# Substitutions in a minibinder against IscX

The target is the Fe-S assembly protein IscX from Chloroflexota.

Target sequence: MVYTYRERLSGKLTLLSEHEPELYWDSTYAIVVSLMEHHPSRRPTDVGLAELAALIEALPGFQDDPAQATEQFLLDILTVWYEEAT

Starting binder: SNQPIKVLQVLPKRIEMYRKRPGVSDADKEILADAIDLAEEFLASGAEEDTTAYVKAELEDLRARTSDPRVIKFINTALVLIEEIAEDVANQ

Modelled complex:
């Protein structure tokens, strides 16, 4: 389930398409789904945390502040990606 | 690097969150508890060769005893991470 788009519009303009979720660093499952959709040949075993952050920041609908990425957010995302990719 | 170790350390938290959900059978709850214990034993061993082989065989046995696709995914994730860590240790 995607969180309601309107609850995350604290002064930000969004130009997301009808089916494009808004992504924040804590949108763990939605980020993993989008990573697998947009990077189907990538494996979690082949991605370091710096590259993972860059891939997430480039995802359609990513609306969070890149400076707010933390190792914990990235590890949670990577762990779920391992789960979904196996 | 130690990235796969950090992921394997996070995985028990993910497993426990699932284990607590309604609809997970008692048998699967026990399988998941055992899988957590095996992952922790592997980590504590520093990927020692005999422990690695033992943990992998036990996880494969656990996987064979469940039909829940999510439990199978958790066990497969543990096995992938254990293999990556063991390969990294072997290459030191």
């Amino acid at each position: 389930m995607v969180y309601t788009y309107r609850e995350r519009l604290s002064g930000k303009l969004t130009l997301l398409s009808e089916h494009e979720p808004e992504l924040y660093w804590d949108s763990t499952y939605a980020i993993v789904v989008s990573l697998m959709e947009h990077h189907p040949s990538r494996r979690p075993t082949d991605v370091g945390l710096a590259e993972l952050a860059a891939l997430i920041e480039a995802l359609p609908g990513f609306q969070d502040d890149p400076a707010q990425a933390t190792e914990q957010f990235l590890l949670d995302i990577l762990t779920v990606w391992y789960e979904e990719a196996t | 690097s130690n990235q796969p170790i950090k992921v394997l350390q996070v995985l028990p938290k993910r497993i426990e969150m699932y284990r607590k959900r309604p609809g997970v059978s008692d048998a699967d709850k026990e399988i998941l508890a055992d899988a957590i214990d095996l992952a922790e034993e592997f980590l504590a061993s520093g990927a020692e060769e005999d422990t690695t082989a033992y943990v992998k065989a036990e996880l494969e046995d656990l996987r064979a005893r469940t039909s829940d696709p999510r439990v199978i995914k958790f066990i497969n994730t543990a096995l992938v991470l254990i293999e990556e860590i063991a390969e990294d240790v072997a290459n030191q």

All structures and effects here come from computational predictions, and none is measured.

## Round 1

The substitutions are phenylalanine 74 to aspartate and glutamate 84 to lysine, in binder helix 4. Phe74 packs against target Glu83, while binder Glu84 rests on target Thr45 and hydrogen-bonds to target Tyr82. If both are engineered in, the target is predicted to find the binder a much looser partner. Asp74 puts negative charge beside target Glu83, and Lys84 loses Tyr82. Either could be costly, and the starting design remains the running best.

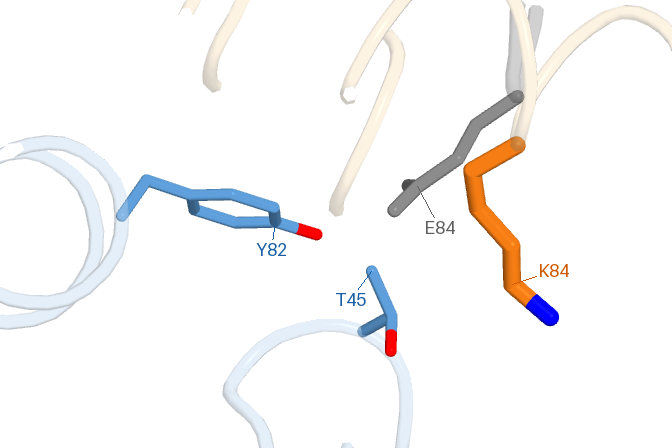
Glutamate 84 to lysine near target Thr45 and Tyr82, with the old side chain gray, the new one orange and target residues blue. In every panel, a dashed line is a polar contact in that particular model; the text follows the consensus of the predictions, so the two can differ.

## Round 2

Glutamine 3 goes to aspartate and lysine 73 to histidine. Gln3, in helix 1, hydrogen-bonds to the backbone of target Val47 and Leu49, while Lys73, in helix 4, grazes target Glu83, Glu84 and Thr86. Applied to the running best, the pair strongly disfavors predicted binding. No reliable pose emerges. Aspartate is shorter than glutamine and normally cannot donate hydrogen bonds, which may contribute.

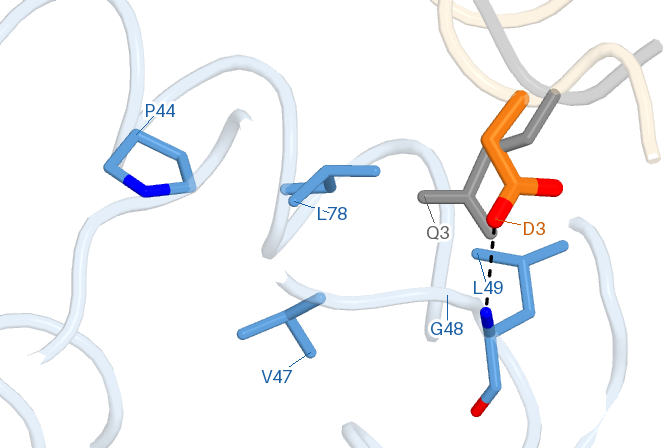
Glutamine 3 to aspartate near target Val47, Gly48 and Leu49.

## Round 3

This round evaluates phenylalanine 74 to methionine and leucine 81 to phenylalanine. The original residues pack against target Glu83 and Tyr82, respectively. This binder is predicted to bind far more weakly than the running best. Its placement is uncertain. Both replacements are hydrophobic, so shape may matter at one or both sites.

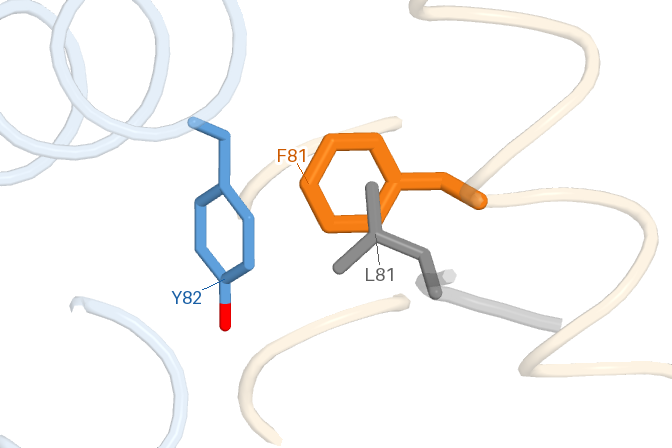
Leucine 81 to phenylalanine near target Tyr82.

## Round 4

Lysine 13 becomes glycine and tyrosine 18 becomes lysine. Neither helix 1 residue has a steady target contact. The change hurts predicted binding severely, leaving no trustworthy pose. The contacts offer no explanation, although glycine can destabilize a helix.

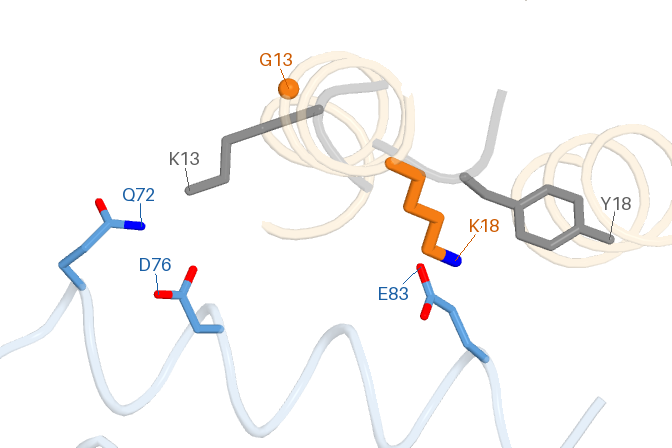
Lysine 13 to glycine and tyrosine 18 to lysine, with target Gln72, Asp76 and Glu83.

## Round 5

The substitutions are leucine 11 to glutamate and lysine 73 to alanine. Leu11 packs against target Glu83, which Lys73 brushes. Compared with the running best, the pair is predicted to reduce affinity greatly. The complex cannot be modelled with confidence. Adding a negative charge and removing a positive one near an acidic patch plausibly causes repulsion.

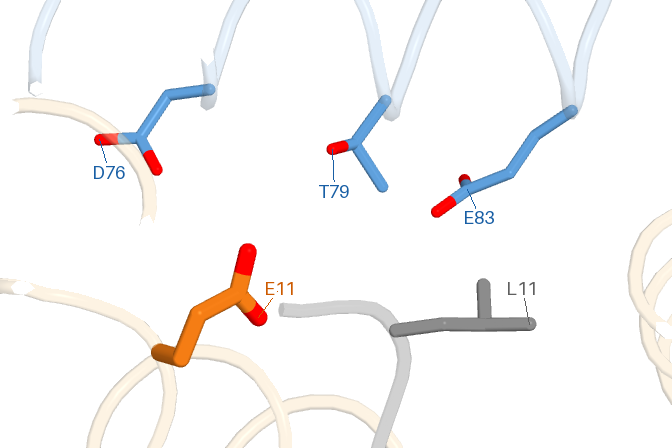
Leucine 11 to glutamate, laid onto the earlier design's pose, near target Asp76, Thr79 and Glu83.

## Round 6

Glutamine 3 goes to phenylalanine and valine 7 to glutamine. Gln3 bonds to the target backbone, and Val7 nestles against target Leu78, Thr79 and Tyr82. With these substitutions, the target is expected to find the binder a far looser partner. No dependable pose results. The pair swaps polar and nonpolar character, probably mismatching one or both sites.

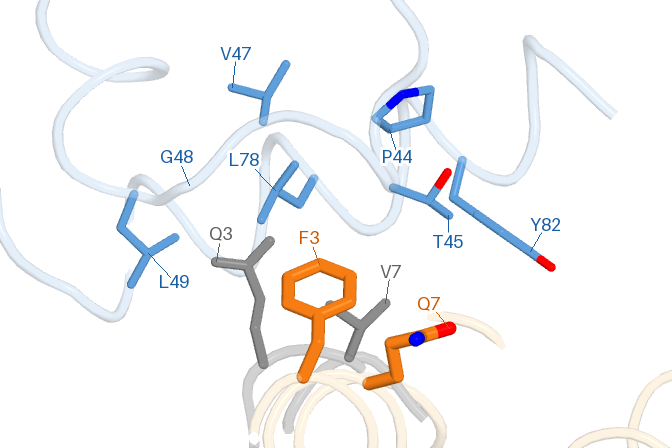
Glutamine 3 to phenylalanine and valine 7 to glutamine, near target Val47, Leu49, Leu78 and Tyr82.

## Round 7

Glutamate 58 becomes glutamine and asparagine 76 becomes aspartate. Glu58, in helix 3, has no steady target contact, and Asn76, in helix 4, grazes target Thr86. Applied to the running best, the pair favors predicted binding and is carried forward. Neither position gains contacts. Binder Lys73 acquires a hydrogen bond to the backbone of target Glu83, while binder Thr77 loses its bond to target Thr86. The benefit may be indirect and cannot be assigned to either substitution.

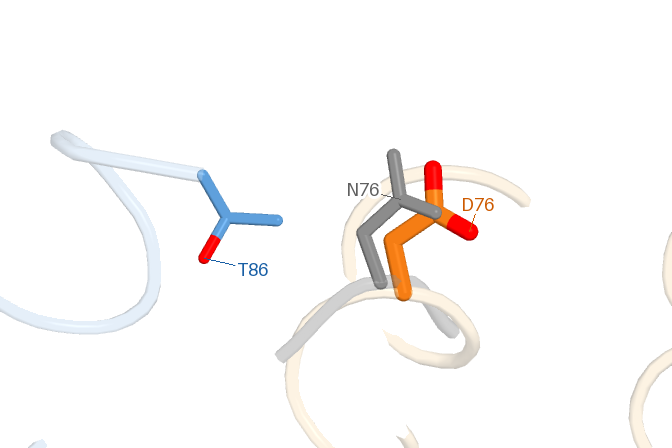
Asparagine 76 to aspartate near target Thr86.

## Round 8

This round evaluates tyrosine 18 to lysine and arginine 21, in a loop, to methionine. Neither residue steadily touches the target. Predicted binding is much weaker than for the running best, and the pose is unresolved. The contacts do not explain this. Lys18 also appears in round 4, so Tyr18 may support the binder's fold.

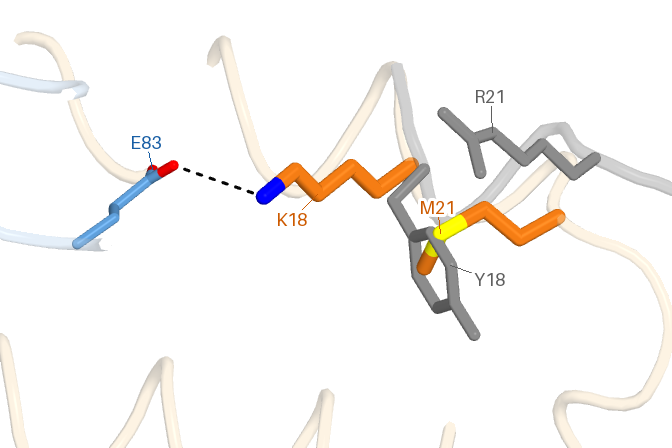
Tyrosine 18 to lysine and arginine 21 to methionine, with target Glu83.

## Round 9

Glutamine 3 and glutamate 84 each become serine. Gln3 bonds to the backbone of target Val47 and Leu49, and binder Glu84 to target Thr45 and Tyr82. The change badly hurts predicted binding. Ser3 only skims the target, and Ser84 has no steady contact. Serine is polar but apparently too short to reach these partners.

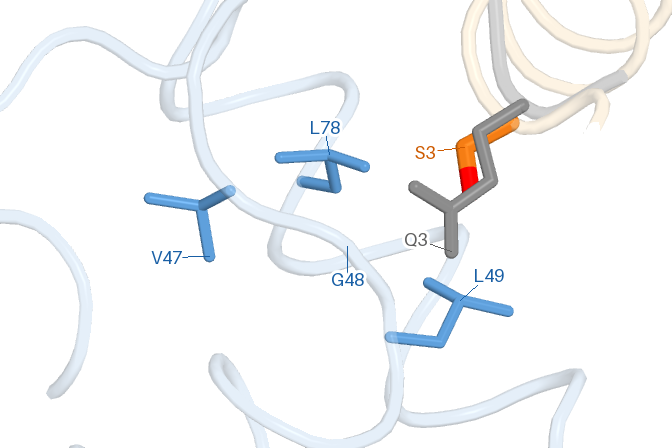
Glutamine 3 to serine near target Val47, Gly48, Leu49 and Leu78.

## Round 10

The substitutions are arginine 14 to methionine and arginine 70 to tyrosine. Both arginines, from helices 1 and 4, form salt bridges with target Glu83, and Arg70 also pairs with target Glu84. Relative to the running best, the pair is predicted to reduce affinity sharply. No credible pose remains, probably because neutral side chains cannot maintain these salt bridges.

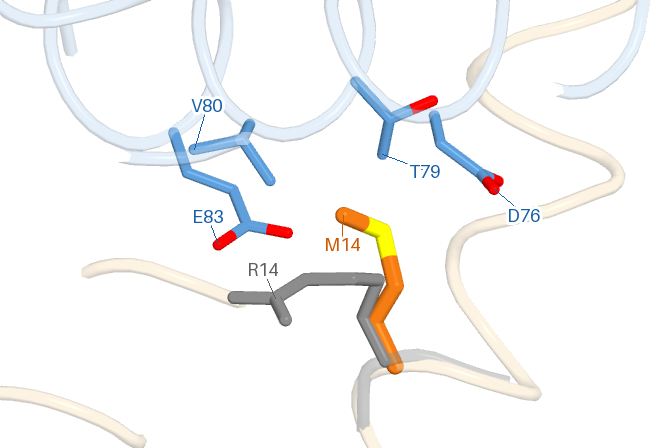
Arginine 14 to methionine, laid onto the earlier design's pose, near target Val80 and Glu83.

## Round 11

Lysine 6 goes to arginine and phenylalanine 74 to isoleucine. Lys6 pairs with target Glu71 and lies against target Leu75, while Phe74 packs on target Glu83. If both are introduced, the target is predicted to find the binder a much looser partner. Arg6 keeps the salt bridge but leaves Leu75. Ile74 scarcely reaches Glu83, and binder Leu11 and Lys73 lose contacts with it. Poorer packing is a likely cause.

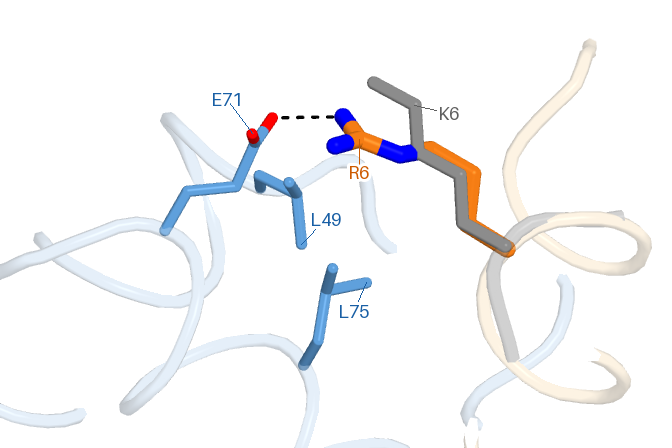
Lysine 6 to arginine near target Leu49, Glu71 and Leu75.

## Round 12

Lysine 73 becomes arginine and glutamate 84 becomes methionine. Lys73 hydrogen-bonds to the backbone of target Glu83 and Thr86, and binder Glu84 to target Thr45 and Tyr82. Applied to the running best, the pair disfavors predicted binding. Arg73 gains a salt bridge to target Glu84 as binder Arg70 loses one, and Met84 merely rests on target Thr45. The lost hydrogen bonds at both positions may explain the decline.

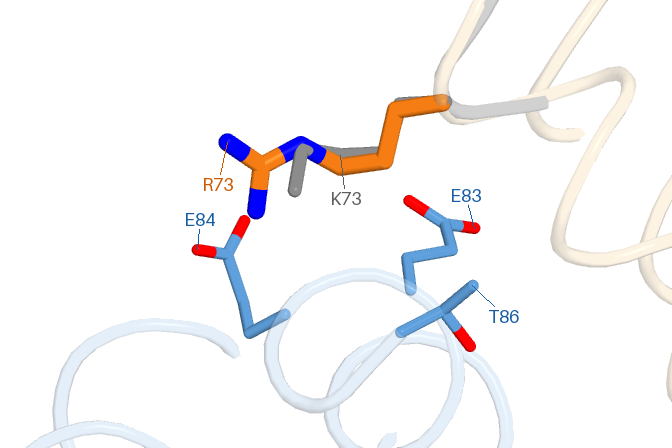
Lysine 73 to arginine near target Glu83, Glu84 and Thr86.

## Round 13

This round evaluates proline 4 to lysine and proline 12 to alanine. Both sit in helix 1 without steady target contacts. This binder is predicted to bind much more strongly and becomes the running best. Lys4 only brushes target Thr45 and Tyr82, Ala12 stays clear, and binder Arg70 loses its bridge to target Glu84. Proline lacks the backbone hydrogen that helices use for bonding, so a more regular helix 1 may explain the gain.

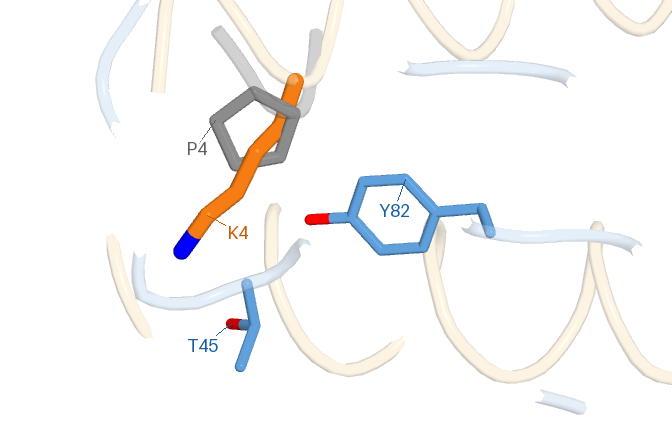
Proline 4 to lysine near target Thr45 and Tyr82.

## Round 14

Lysine 13 goes to glutamate and arginine 70 to glutamine. Lys13 has no steady target contact, while Arg70 pairs with target Glu83. The change is roughly neutral for predicted binding and is not kept. Gln70 loses the salt bridge, and binder Lys73 trades its backbone bonds for a bridge to target Glu84, perhaps compensating. Arg70 thus appears dispensable here.

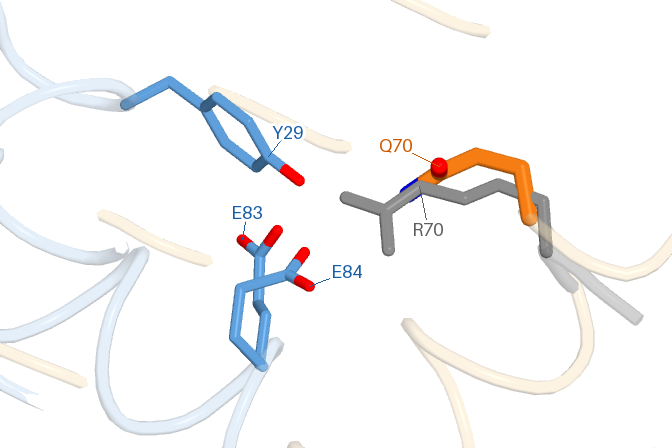
Arginine 70 to glutamine near target Tyr29, Glu83 and Glu84.

## Round 15

The substitutions are lysine 4 to arginine and glutamate 49 to proline. Lys4 grazes target Thr45 and Tyr82, and Glu49, in helix 3, has no steady target contact. Compared with the running best, the pair is predicted to preserve affinity and is not adopted. Arg4 hydrogen-bonds to the side chain and backbone of target Thr45, while Pro49 stays clear. The new bonds may add little, or the proline may offset them.

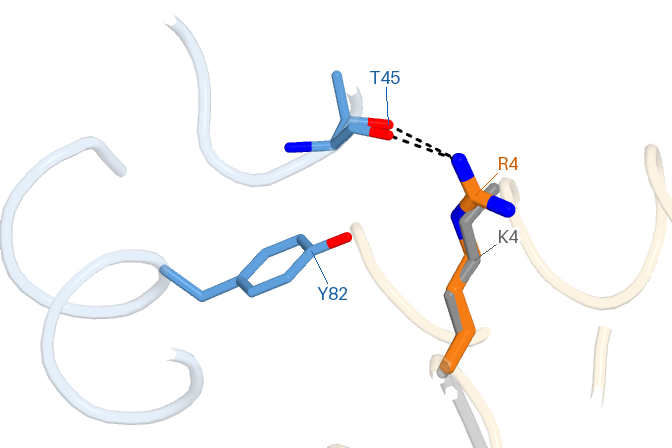
Lysine 4 to arginine near target Thr45 and Tyr82.

## Round 16

Isoleucine 5 becomes valine and phenylalanine 74 becomes tyrosine. Ile5 makes no steady target contact, and Phe74 packs against target Glu83. The target is expected to find this binder an essentially unchanged partner, so the running best stands. Val5 stays clear and Tyr74 keeps the packing. Given rounds 1, 3 and 11, an aromatic ring may be what this site needs.

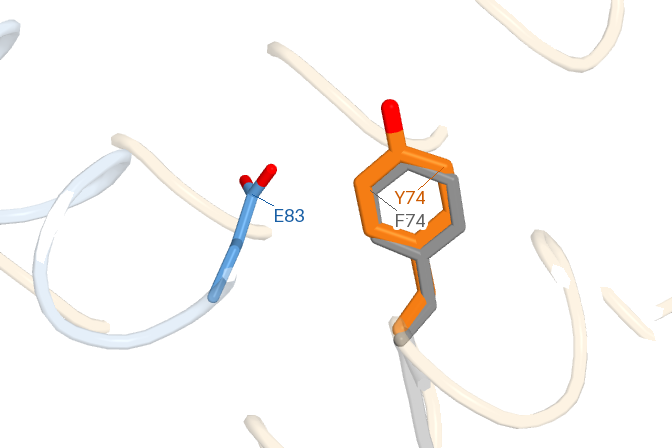
Phenylalanine 74 to tyrosine near target Glu83.

## Round 17

Arginine 14 goes to valine and leucine 81 to phenylalanine. Arg14 packs and pairs with target Glu83, and Leu81 lies against target Tyr82. Applied to the running best, the pair strongly disfavors predicted binding. The binder cannot be placed reliably. Valine cannot form the salt bridge and phenylalanine may crowd Tyr82, but the effects are inseparable.

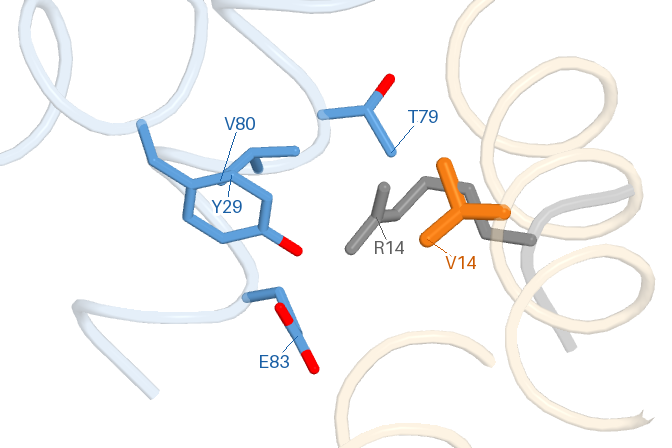
Arginine 14 to valine near target Thr79, Val80 and Glu83.

## Round 18

This round evaluates valine 7 and arginine 14, each to leucine. Val7 contacts target Leu78, Thr79 and Tyr82, and Arg14 pairs with target Glu83. Predicted binding is far weaker than for the running best. Leu14 loses the salt bridge, Leu7 exchanges target Thr79 for Leu75, and binder Gln3 and Phe74 lose packing. Both the missing charge and added bulk at position 7 could contribute.

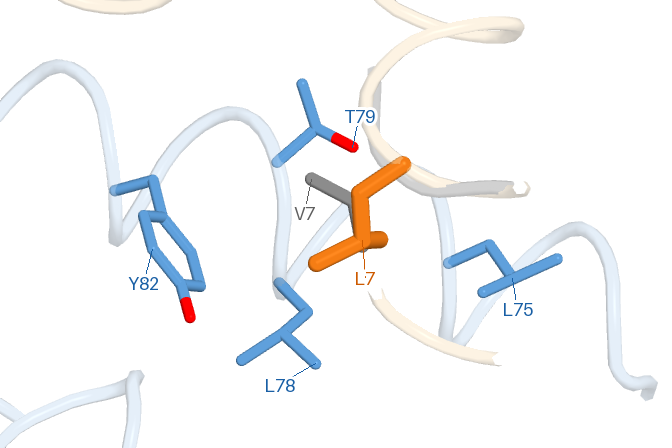
Valine 7 to leucine near target Leu75, Leu78, Thr79 and Tyr82.

## Round 19

Arginine 70 becomes lysine and leucine 81 becomes glutamine. Arg70 pairs with target Glu83, and Leu81 packs on target Tyr82. The change hurts predicted binding greatly. Both contacts persist, so they do not explain the result. Since position 70 tolerates glutamine in round 14, polarity at position 81 is the likelier cause.

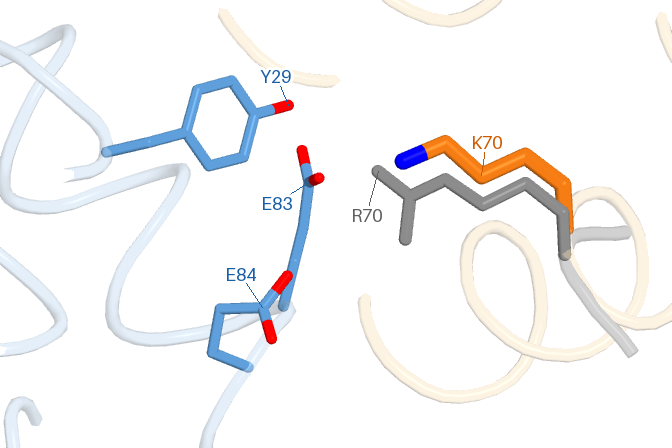
Arginine 70 to lysine near target Tyr29, Glu83 and Glu84.

## Overall best design

The best design comes from round 13 and carries proline 4 to lysine, proline 12 to alanine, glutamate 58 to glutamine and asparagine 76 to aspartate. Its interface is confidently modelled, and its predicted binding is far better than that of the starting design.

Final binder: SNQKIKVLQVLAKRIEMYRKRPGVSDADKEILADAIDLAEEFLASGAEEDTTAYVKAQLEDLRARTSDPRVIKFIDTALVLIEEIAEDVANQ

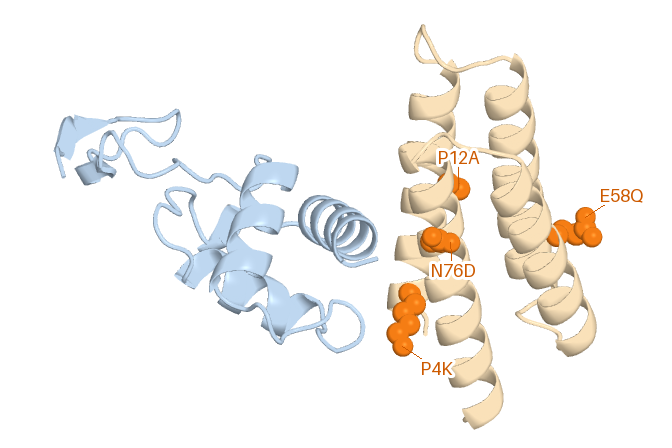
The final complex, with the target pale blue, the binder pale orange and side chains that differ from the start as orange spheres.

## What the target wants

The predictions favor binder helices 1 and 4 lying against the target from Glu71 to Thr86, although paired substitutions leave individual contributions uncertain. Around target Leu78, Thr79 and Tyr82, they favor aliphatic side chains at binder Val7, Val10, Leu11, Val80 and Leu81. Target Glu83 suits binder Arg14, with Lys73 bonding to its backbone and phenylalanine or tyrosine at binder position 74. Binder Lys6 complements target Glu71, whereas binder Arg70 appears replaceable.

The predictions also favor long polar side chains at binder Gln3, which reaches the backbone of target Val47 and Leu49, and binder Glu84, which reaches target Thr45 and Tyr82. They argue against shortening these residues, placing acids at binder positions 11 or 74, adding bulk or polarity at positions 7 or 81, and replacing binder Tyr18 with lysine. Both predicted gains arise at positions with little target contact, and the larger favors a helix 1 free of proline.